# Refining a Minibinder Against a Dodecin Domain

The starting design is a 70-residue minibinder that lies along a strand and a helix of its target, a dodecin domain-containing protein from Pseudomonadota.

Target sequence: MKINTDKQHRDVHAATVDQDVALRIIAERVAGKVGVSLDGTGVTWRAWVSARDTSTGILHDIKVEIIDDHTAKPAAG

Starting binder: SVSFEAPLGSGSPEEVVASYRRLASILETDREKRALASIVAMFASPEAKRRLLERVPDLRKFAAEFGFDS

A model of the two together, with the target as the first chain:
Amino acid sequence: MKINTDKQHRDVHAATVDQDVALRIIAERVAGKVGVSLDGTGVTWRAWVSARDTSTGILHDIKVEIIDDHTAKPAAG
Amino acid sequence: SVSFEAPLGSGSPEEVVASYRRLASILETDREKRALASIVAMFASPEAKRRLLERVPDLRKFAAEFGFDS
């Protein structure tokens, strides 16, 4: 697959691959902190970098959301 | 559910340092810390990167790899 192969495309392509991998790694640690696996049954997650305006300029944030429905497992006694 | 956020951008450099430290405190491996550093390299302002290099020694070992040690 090729896209417009200017310098901007190369950076965007590399950043997207590295960004997605990096965010997943961070999300896995966040999930591990609360005892959840991102690959676990009933687990839904997303991780991204958001941008928002602040009084001091644009602030980028790492955001991680993890929803774990494992508490509905019937195996708990 | 769990929500997590860490400012990286052009906010106060002190806030960026605090956010980085909060994230790094839950990371356990160099792979995880490197992942955080790569996001910083992509999105943090030059000022924030300089402050992080100054205030967060752990980041320095990744800085050359991601091109923000200079």
């Amino acid at each position: 697959m090729k896209i417009n192969t200017d310098k901007q495309h190369r950076d965007v392509h590399a950043a997207t691959v590295d960004q997605d991998v990096a965010l997943r790694i961070i999300a896995e640690r966040v999930a591990g902190k609360v005892g959840v696996s991102l690959d676990g049954t009933g687990v839904t997650w997303r991780a991204w970098v958001s941008a928002r305006d602040t009084s001091t300029g644009i602030l980028h944030d790492i955001k991680v959301e993890i929803i774990d429905d494992h508490t509905a497992k019937p195996a708990a006694g | 559910s769990v929500s997590f956020e860490a400012p990286l951008g052009s906010g106060s450099p002190e806030e960026v340092v605090a956010s980085y430290r909060r994230l790094a405190s839950i990371l356990e491996t160099d792979r995880e810390k490197r992942a955080l550093a790569s996001i910083v390299a992509m999105f943090a302002s030059p000022e924030a990167k300089r402050r992080l290099l100054e205030r967060v020694p752990d980041l320095r070992k990744f800085a050359a790899e991601f091109g923000f040690d200079s």

The binder's first strand pairs with the target through backbone hydrogen bonds to target His60, Ile62, Val64 and Ile66. Alongside it, the binder's second helix sets Ala35, Leu36 and Ile39 against a nonpolar patch formed by target Ala22, Leu23, Ile25, Ile26 and Ile62. Binder Glu28 and Glu32 form salt bridges with target Arg29.

All structures and outcomes here are computed, not measured, with each substitution judged from the predicted interface. Every round alters the binder, starting from the best design so far, and only improvements are carried forward.

## The paired strand and the helices beside it

Round 1 changes Asp30 to Glu and Lys49 to Arg, neither in steady contact with the target. The predicted effect is neutral. Both replacements keep their charge and stay off the interface.

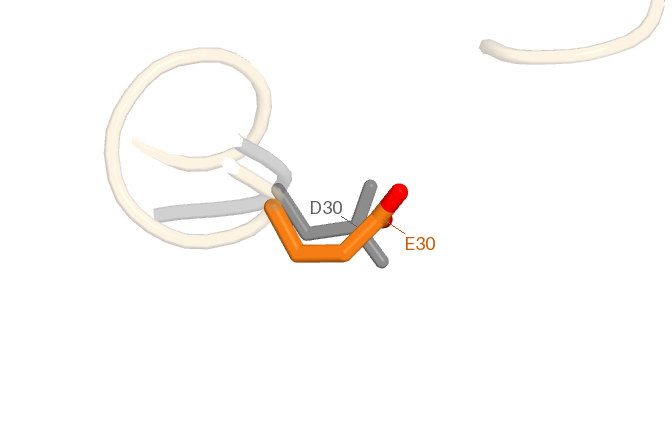
Binder Asp30 to Glu, with the old side chain gray and the new one orange; target residues, blue in other close-ups, are too distant to draw. The close-ups each come from a single predicted structure, whose polar contacts are dashed; only those that persist from model to model count as bonds in the text.

Round 2 changes Val2 to Ile and Ala6 to Ser. Their backbones bond to target Ile66 and Ile62 respectively, and Val2 rests on target Val34. The modelled interface is about as good as before. Ile2 adds packing against target Ile66 and both backbone bonds survive, although binder Gly9 loses its bond to target His60.

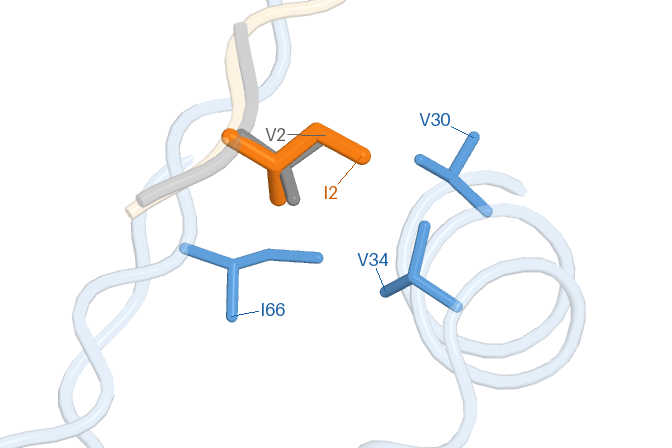
Binder Val2 to Ile, with target Val30, Val34 and Ile66.

Round 3 changes Met42 to Gln, where methionine touches target Ala15 and Gln19, and Ala48 to Val, off the interface. Predicted binding is essentially unchanged. Gln42 bonds to the backbone of target Val17, and the binder shifts, gaining nonpolar contacts but losing its salt bridge to target Lys63 and a strand hydrogen bond. These changes may cancel.

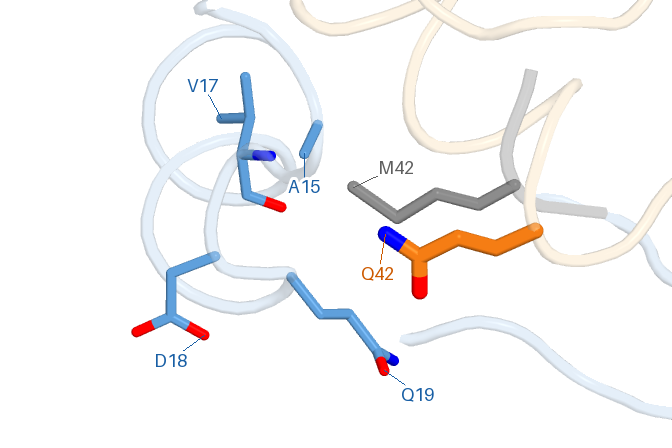
Binder Met42 to Gln, with target Ala15, Val17, Asp18 and Gln19.

Round 4 pairs Met42 to Gln with Pro7 to Leu, replacing a proline that lies against target Leu59. The predicted effect is neutral. Both new residues merely graze the target, while binder Ser38 and Phe66 gain contact with target Val17, perhaps compensating.

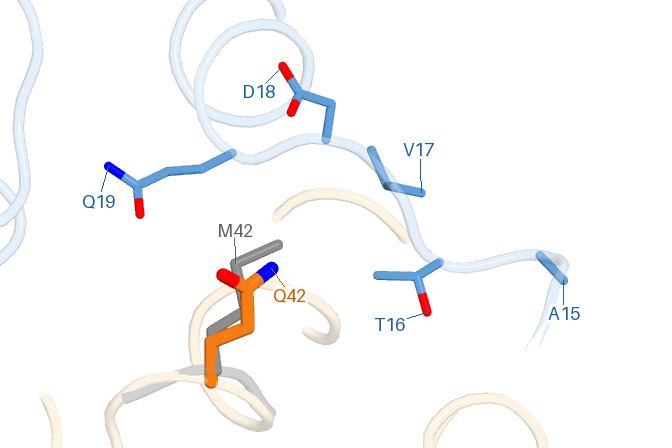
Binder Met42 to Gln, beside target residues Ala15 through Gln19.

Round 5 combines Pro7 to Leu with Ser3 to Val, where serine only brushes target Val64 and Glu65. The modelled interface holds level. Leu7 meets target Asp61 in place of Leu59, and Val3 remains peripheral.

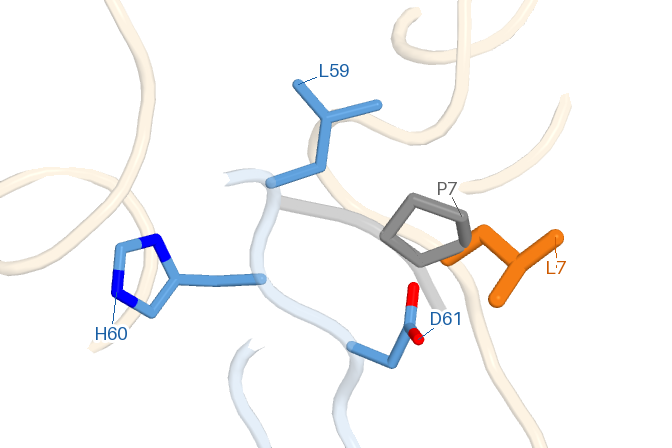
Binder Pro7 to Leu, with target Leu59, His60 and Asp61.

## The target helix from Gln19 to Arg29

Round 6 changes Leu23 to Phe, Leu27 to Phe, Glu32 to Gly and Phe43 to Tyr. Binder Leu23 makes only glancing contact and Leu27 touches target Arg29. Glu32 engages target Ile25 and Arg29, and Phe43 sits against target Gln19, Val49 and His60.

This variant is predicted to bind more weakly. Phe27 reaches target Ile26 and Tyr43 hydrogen-bonds to target Gln19, but Phe23 makes no steady contact and Gly32 cannot form the salt bridge. Losing that charge pair and placing flexible glycine in a helix are plausible causes, though no substitution is tested alone.

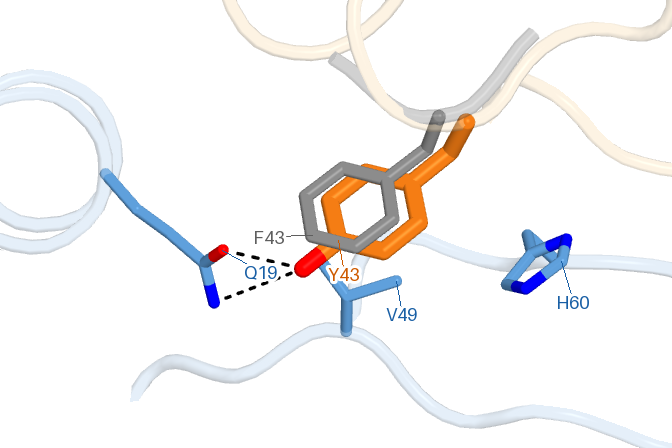
Binder Phe43 to Tyr, with target Gln19, Val49 and His60.

Round 7 joins the peripheral Ser3 to Val with Met42 to Gln, beside target Ala15 and Gln19. Predicted binding stays about the same. Gln42 hydrogen-bonds to target Gln19 while binder Ile39 loses contact with it, possibly an even trade.

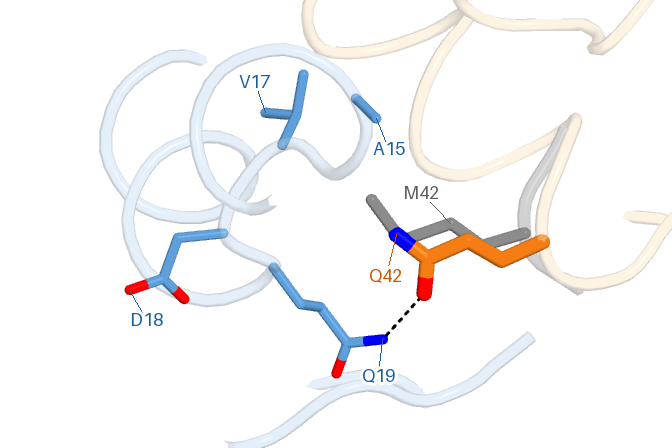
Binder Met42 to Gln, near target Ala15, Val17, Asp18 and Gln19.

## The strand and its adjoining loop

Round 8 couples Met42 to Gln with Ser10 to Gly, where serine bonds to the backbone of target Ile58. The predicted effect is again neutral. Gly10 gives up that hydrogen bond, while Gln42 makes one to target Gln19.

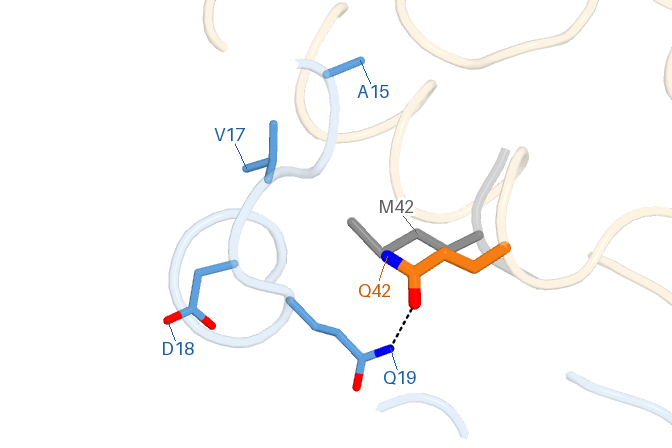
Target Ala15, Val17, Asp18 and Gln19 around binder Met42 to Gln.

Round 9 makes Pro7 to Leu and Ser10 to Gly together, at the contacts with target Leu59 and Ile58. The modelled interface neither improves nor deteriorates. Both replacements only skim the target, suggesting that the original contacts are dispensable.

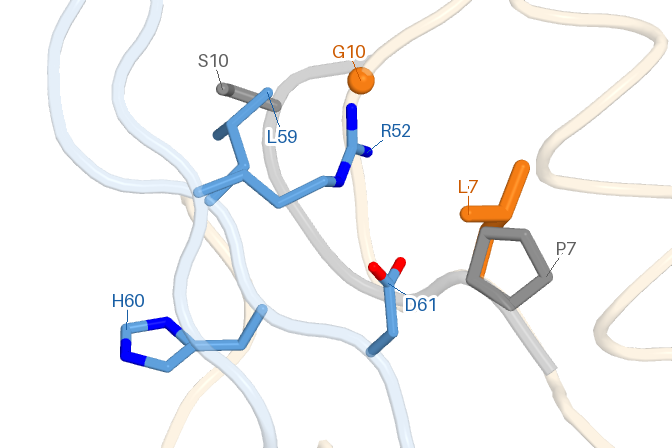
Binder Ser10 to Gly and Pro7 to Leu, with the old binder laid onto the new pose near target Arg52, Leu59, His60 and Asp61.

Round 10 changes Glu5 to His and Ser38 to Thr. Glu5 forms the salt bridge with target Lys63, and Ser38 lightly touches target Ala22. Predicted binding is little changed. Thr38 settles against target Ala22, and His5 still touches the lysine without bridging to it, so this charge pair appears optional.

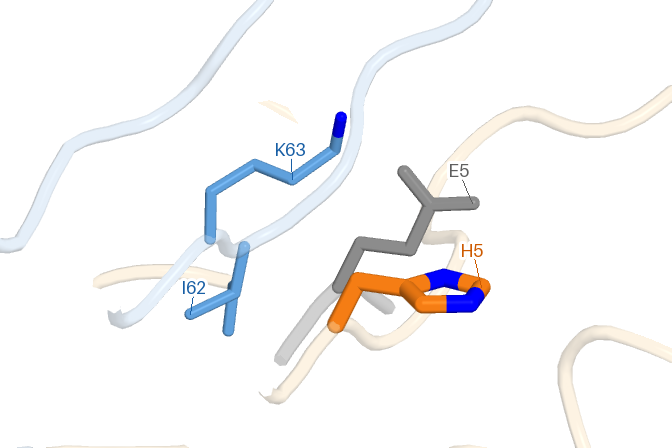
Binder Glu5 to His, with target Ile62 and Lys63.

Round 11 changes Val2 to Tyr, next to target Val34 and Ile66, and Leu27 to Tyr, next to target Arg29. The modelled interface deteriorates sharply. The binder can no longer be placed reliably, so its new contacts are unknown. A bulky ring with a polar tip may fit poorly at either site.

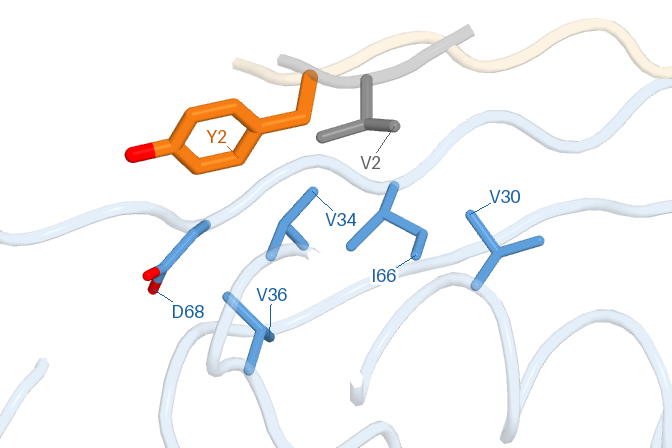
Binder Val2 to Tyr, with target Val30, Val34, Val36, Ile66 and Asp68.

Round 12 changes that same Val2 to Met, along with Gly9 to His, where glycine pairs with the backbone of target His60. The predicted effect is neutral. His9 trades that bond for contact with target Leu59. Met2 lies against target Val34 and Ile66 as isoleucine does, suggesting room for various nonaromatic, nonpolar side chains.

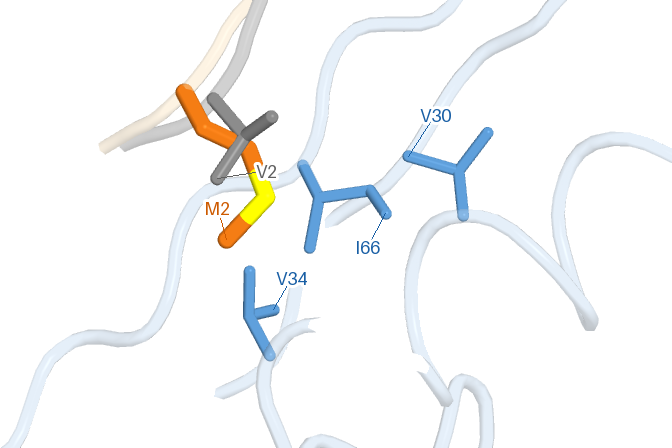
Binder Val2 to Met, with target Val30, Val34 and Ile66.

## The face of the binder's second helix

Round 13 combines Ser3 to Val, Pro7 to Leu and Ser10 to Gly, all along the target strand, with Ile39 to Leu. Ile39 sits among target Gln19, Ala22, Leu23 and Ile62. The modelled interface improves, and all four substitutions are carried forward.

Leu39 keeps the three nonpolar partners but not the glutamine, Leu7 rests on target Leu59, and Val3 and Gly10 make little contact. Leucine's different branching may suit the patch at position 39. The other substitutions are neutral in earlier pairings, but a joint effect cannot be excluded.

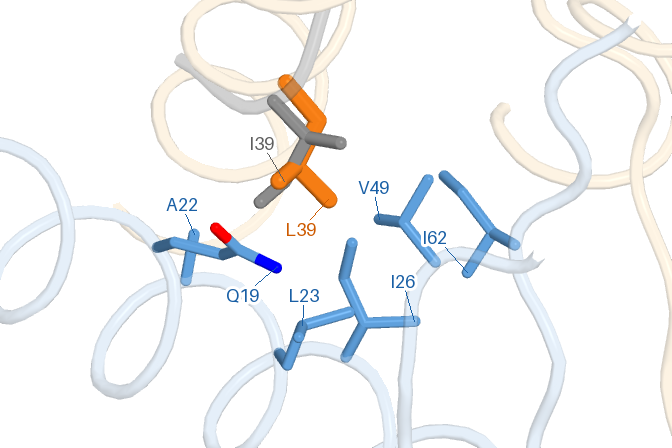
Binder Ile39 to Leu, with target Gln19, Ala22, Leu23, Ile26, Val49 and Ile62.

Round 14 changes Ser38 to Gly, at the light contact with target Ala22, and Asp58 to Glu, off the interface. The variant is predicted to bind more tightly and becomes the best design so far. Gly38 only grazes target Val17, and Glu58 has no steady partner. Elsewhere, binder Phe4 gains target Val64 and binder Leu8 gains target Val49 and Asp61, while other contacts lapse. Removing a side chain may let the binder settle differently, but the contacts give no clear explanation.

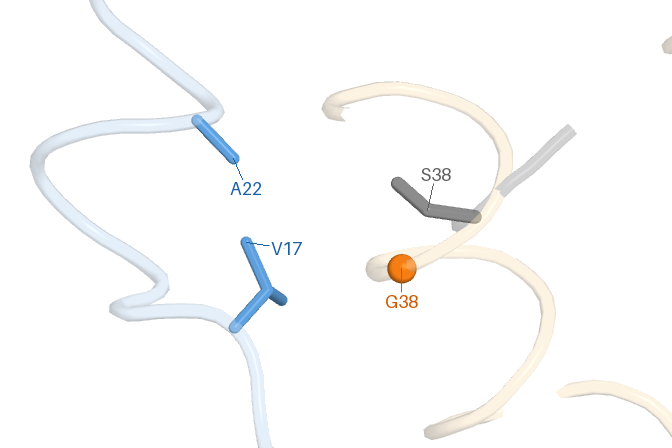
Binder Ser38 to Gly, with target Val17 and Ala22.

Round 15 changes Glu32 to Asn and Phe66 to Tyr. Glu32 touches target Ile25 and bridges to target Arg29, while Phe66 now lies on target Ala15 and Val17. The predicted effect is strongly negative, and no dependable binding arrangement emerges. Neutral asparagine cannot keep the salt bridge, echoing round 6, although the added hydroxyl on Tyr66 could also contribute.

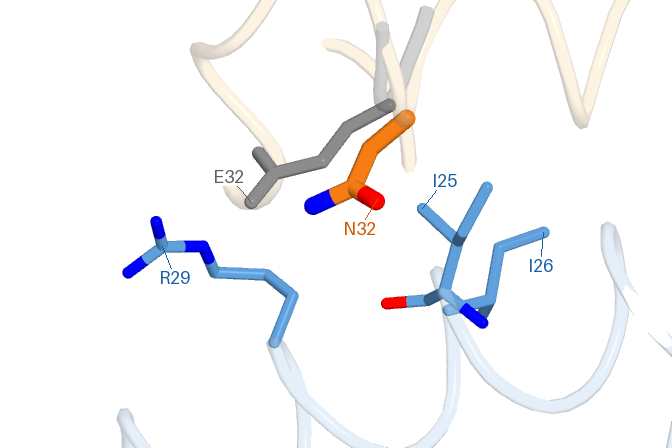
Binder Glu32 to Asn, laid onto the earlier design's pose beside target Ile25, Ile26 and Arg29.

Round 16 changes Leu7 to Asn and Arg31 to Asp, replacing residues that touch target Leu59 and Ile25 respectively. The modelled interface deteriorates. Asn7 hydrogen-bonds to target Asp61, but Asp31 makes no steady contact, and binder Ala35 and Leu36 lose target Ile25 and Ile26. Aspartate may be too short to cover the nonpolar surface as arginine's long chain does, though either substitution could be responsible.

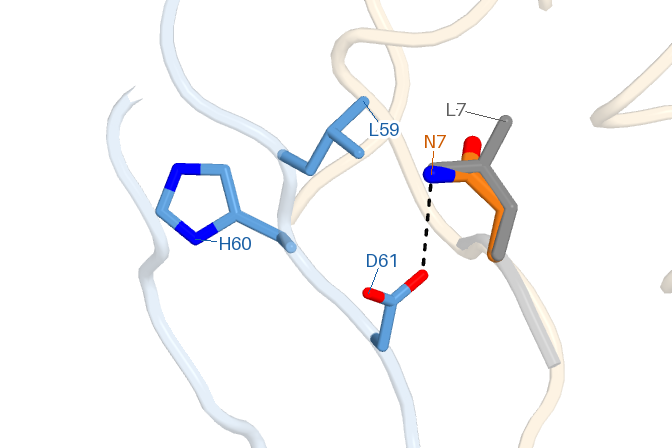
Binder Leu7 to Asn, with target Leu59, His60 and Asp61.

Round 17 changes Arg31 to Gln, at target Ile25, and Leu39 to Asn, where leucine currently touches target Gln19 and Ala22. This variant is predicted to bind far more weakly, and its position on the target is uncertain. Burying a polar amide in the nonpolar patch is a likely cost, but the loss of Arg31 may matter too.

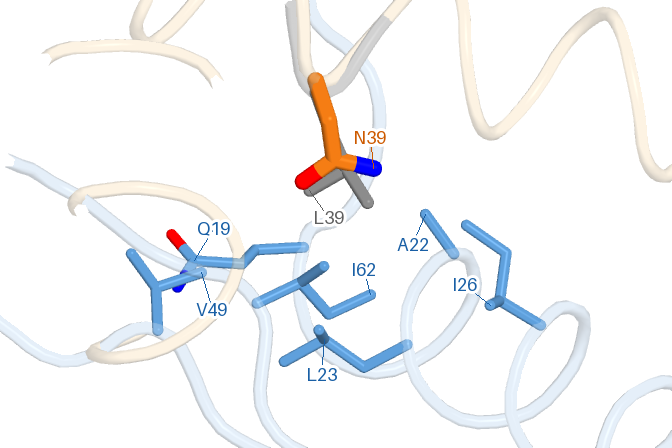
Binder Leu39 to Asn, laid onto the earlier design's pose among target Gln19, Ala22, Leu23, Ile26, Val49 and Ile62.

## The target loop around Val17

Round 18 changes Val40 to Ala and Met42 to Gln. Val40 has no steady target contact, and Met42 rests on target Gln19. The predicted effect is positive, and both substitutions are kept. Gln42 now hydrogen-bonds to both target Gln19 and the backbone of target Val17, and binder Phe43 regains contact with Gln19. Because Gln42 brings no gain in earlier rounds, the benefit may depend on the intervening substitutions or on Ala40, which itself stays off the interface.

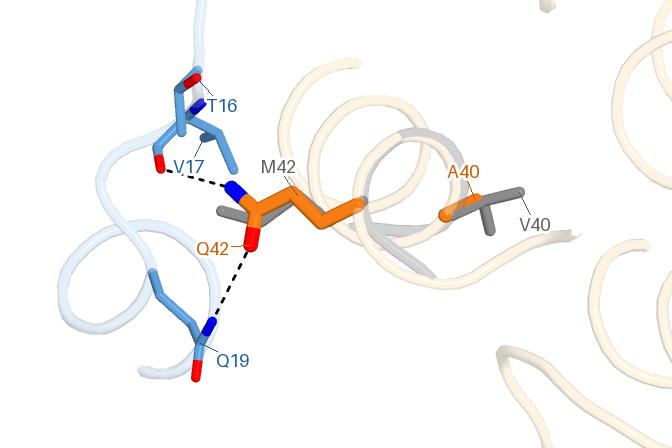
Binder Met42 to Gln and Val40 to Ala, with target Thr16, Val17 and Gln19.

Round 19 changes Gly38 to Ser, where glycine brushes target Val17, and Val56 to Ile, off the interface. The modelled interface deteriorates. Ser38 touches target Val17 and bonds to its backbone, yet binder Leu39 loses target Gln19 and Leu23. The new bond may come at the expense of better packing, although Ile56, still without a target partner, could act indirectly.

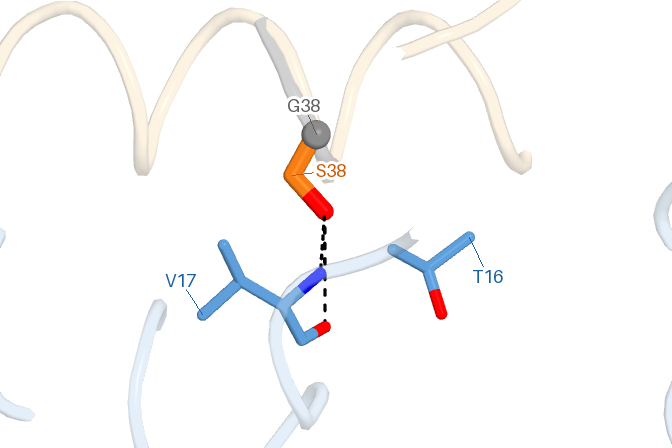
Binder Gly38 to Ser, with target Thr16 and Val17.

## The whole interface

The best design overall comes from round 18 and is predicted to bind far more tightly than the start, with a confidently modelled interface. It carries Ser3 to Val, Pro7 to Leu, Ser10 to Gly, Ser38 to Gly, Ile39 to Leu, Val40 to Ala, Met42 to Gln and Asp58 to Glu.

Final binder: SVVFEALLGGGSPEEVVASYRRLASILETDREKRALAGLAAQFASPEAKRRLLERVPELRKFAAEFGFDS

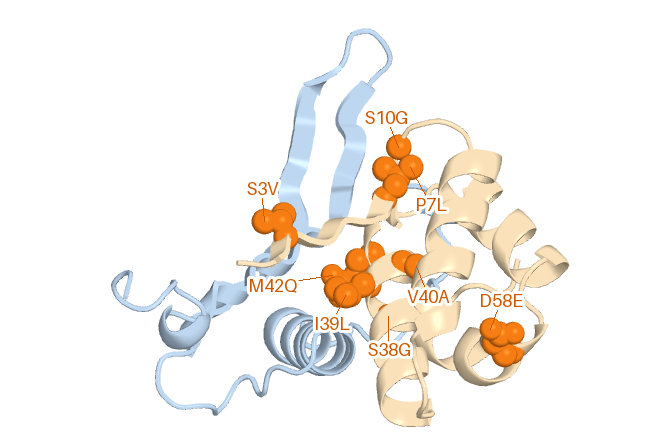
The final complex, with the target pale blue, the binder pale orange and side chains that differ from the start as orange spheres.

The predictions favor a binder strand paired with the target backbone from His60 to Ile66, with nonpolar side chains at binder positions 2, 4, 7 and 8. Against the target helix, they favor binder Ala35, Leu36 and Leu39 on the nonpolar patch, a long Arg31 over target Ile25, and acidic residues at 28 and 32 facing target Arg29. Toward the target loop, the preferred binder combination is glycine at 38, a hydrogen-bonding glutamine at 42, and phenylalanines at 43 and 66.

The cautions all come from combined substitutions, so each is provisional. The predictions disfavor removing the charge at binder position 32, shortening Arg31, making position 39 polar, and introducing tyrosine at 2, 27 or 66. They also suggest that an extra hydrogen bond is a poor exchange for nonpolar packing along the target helix.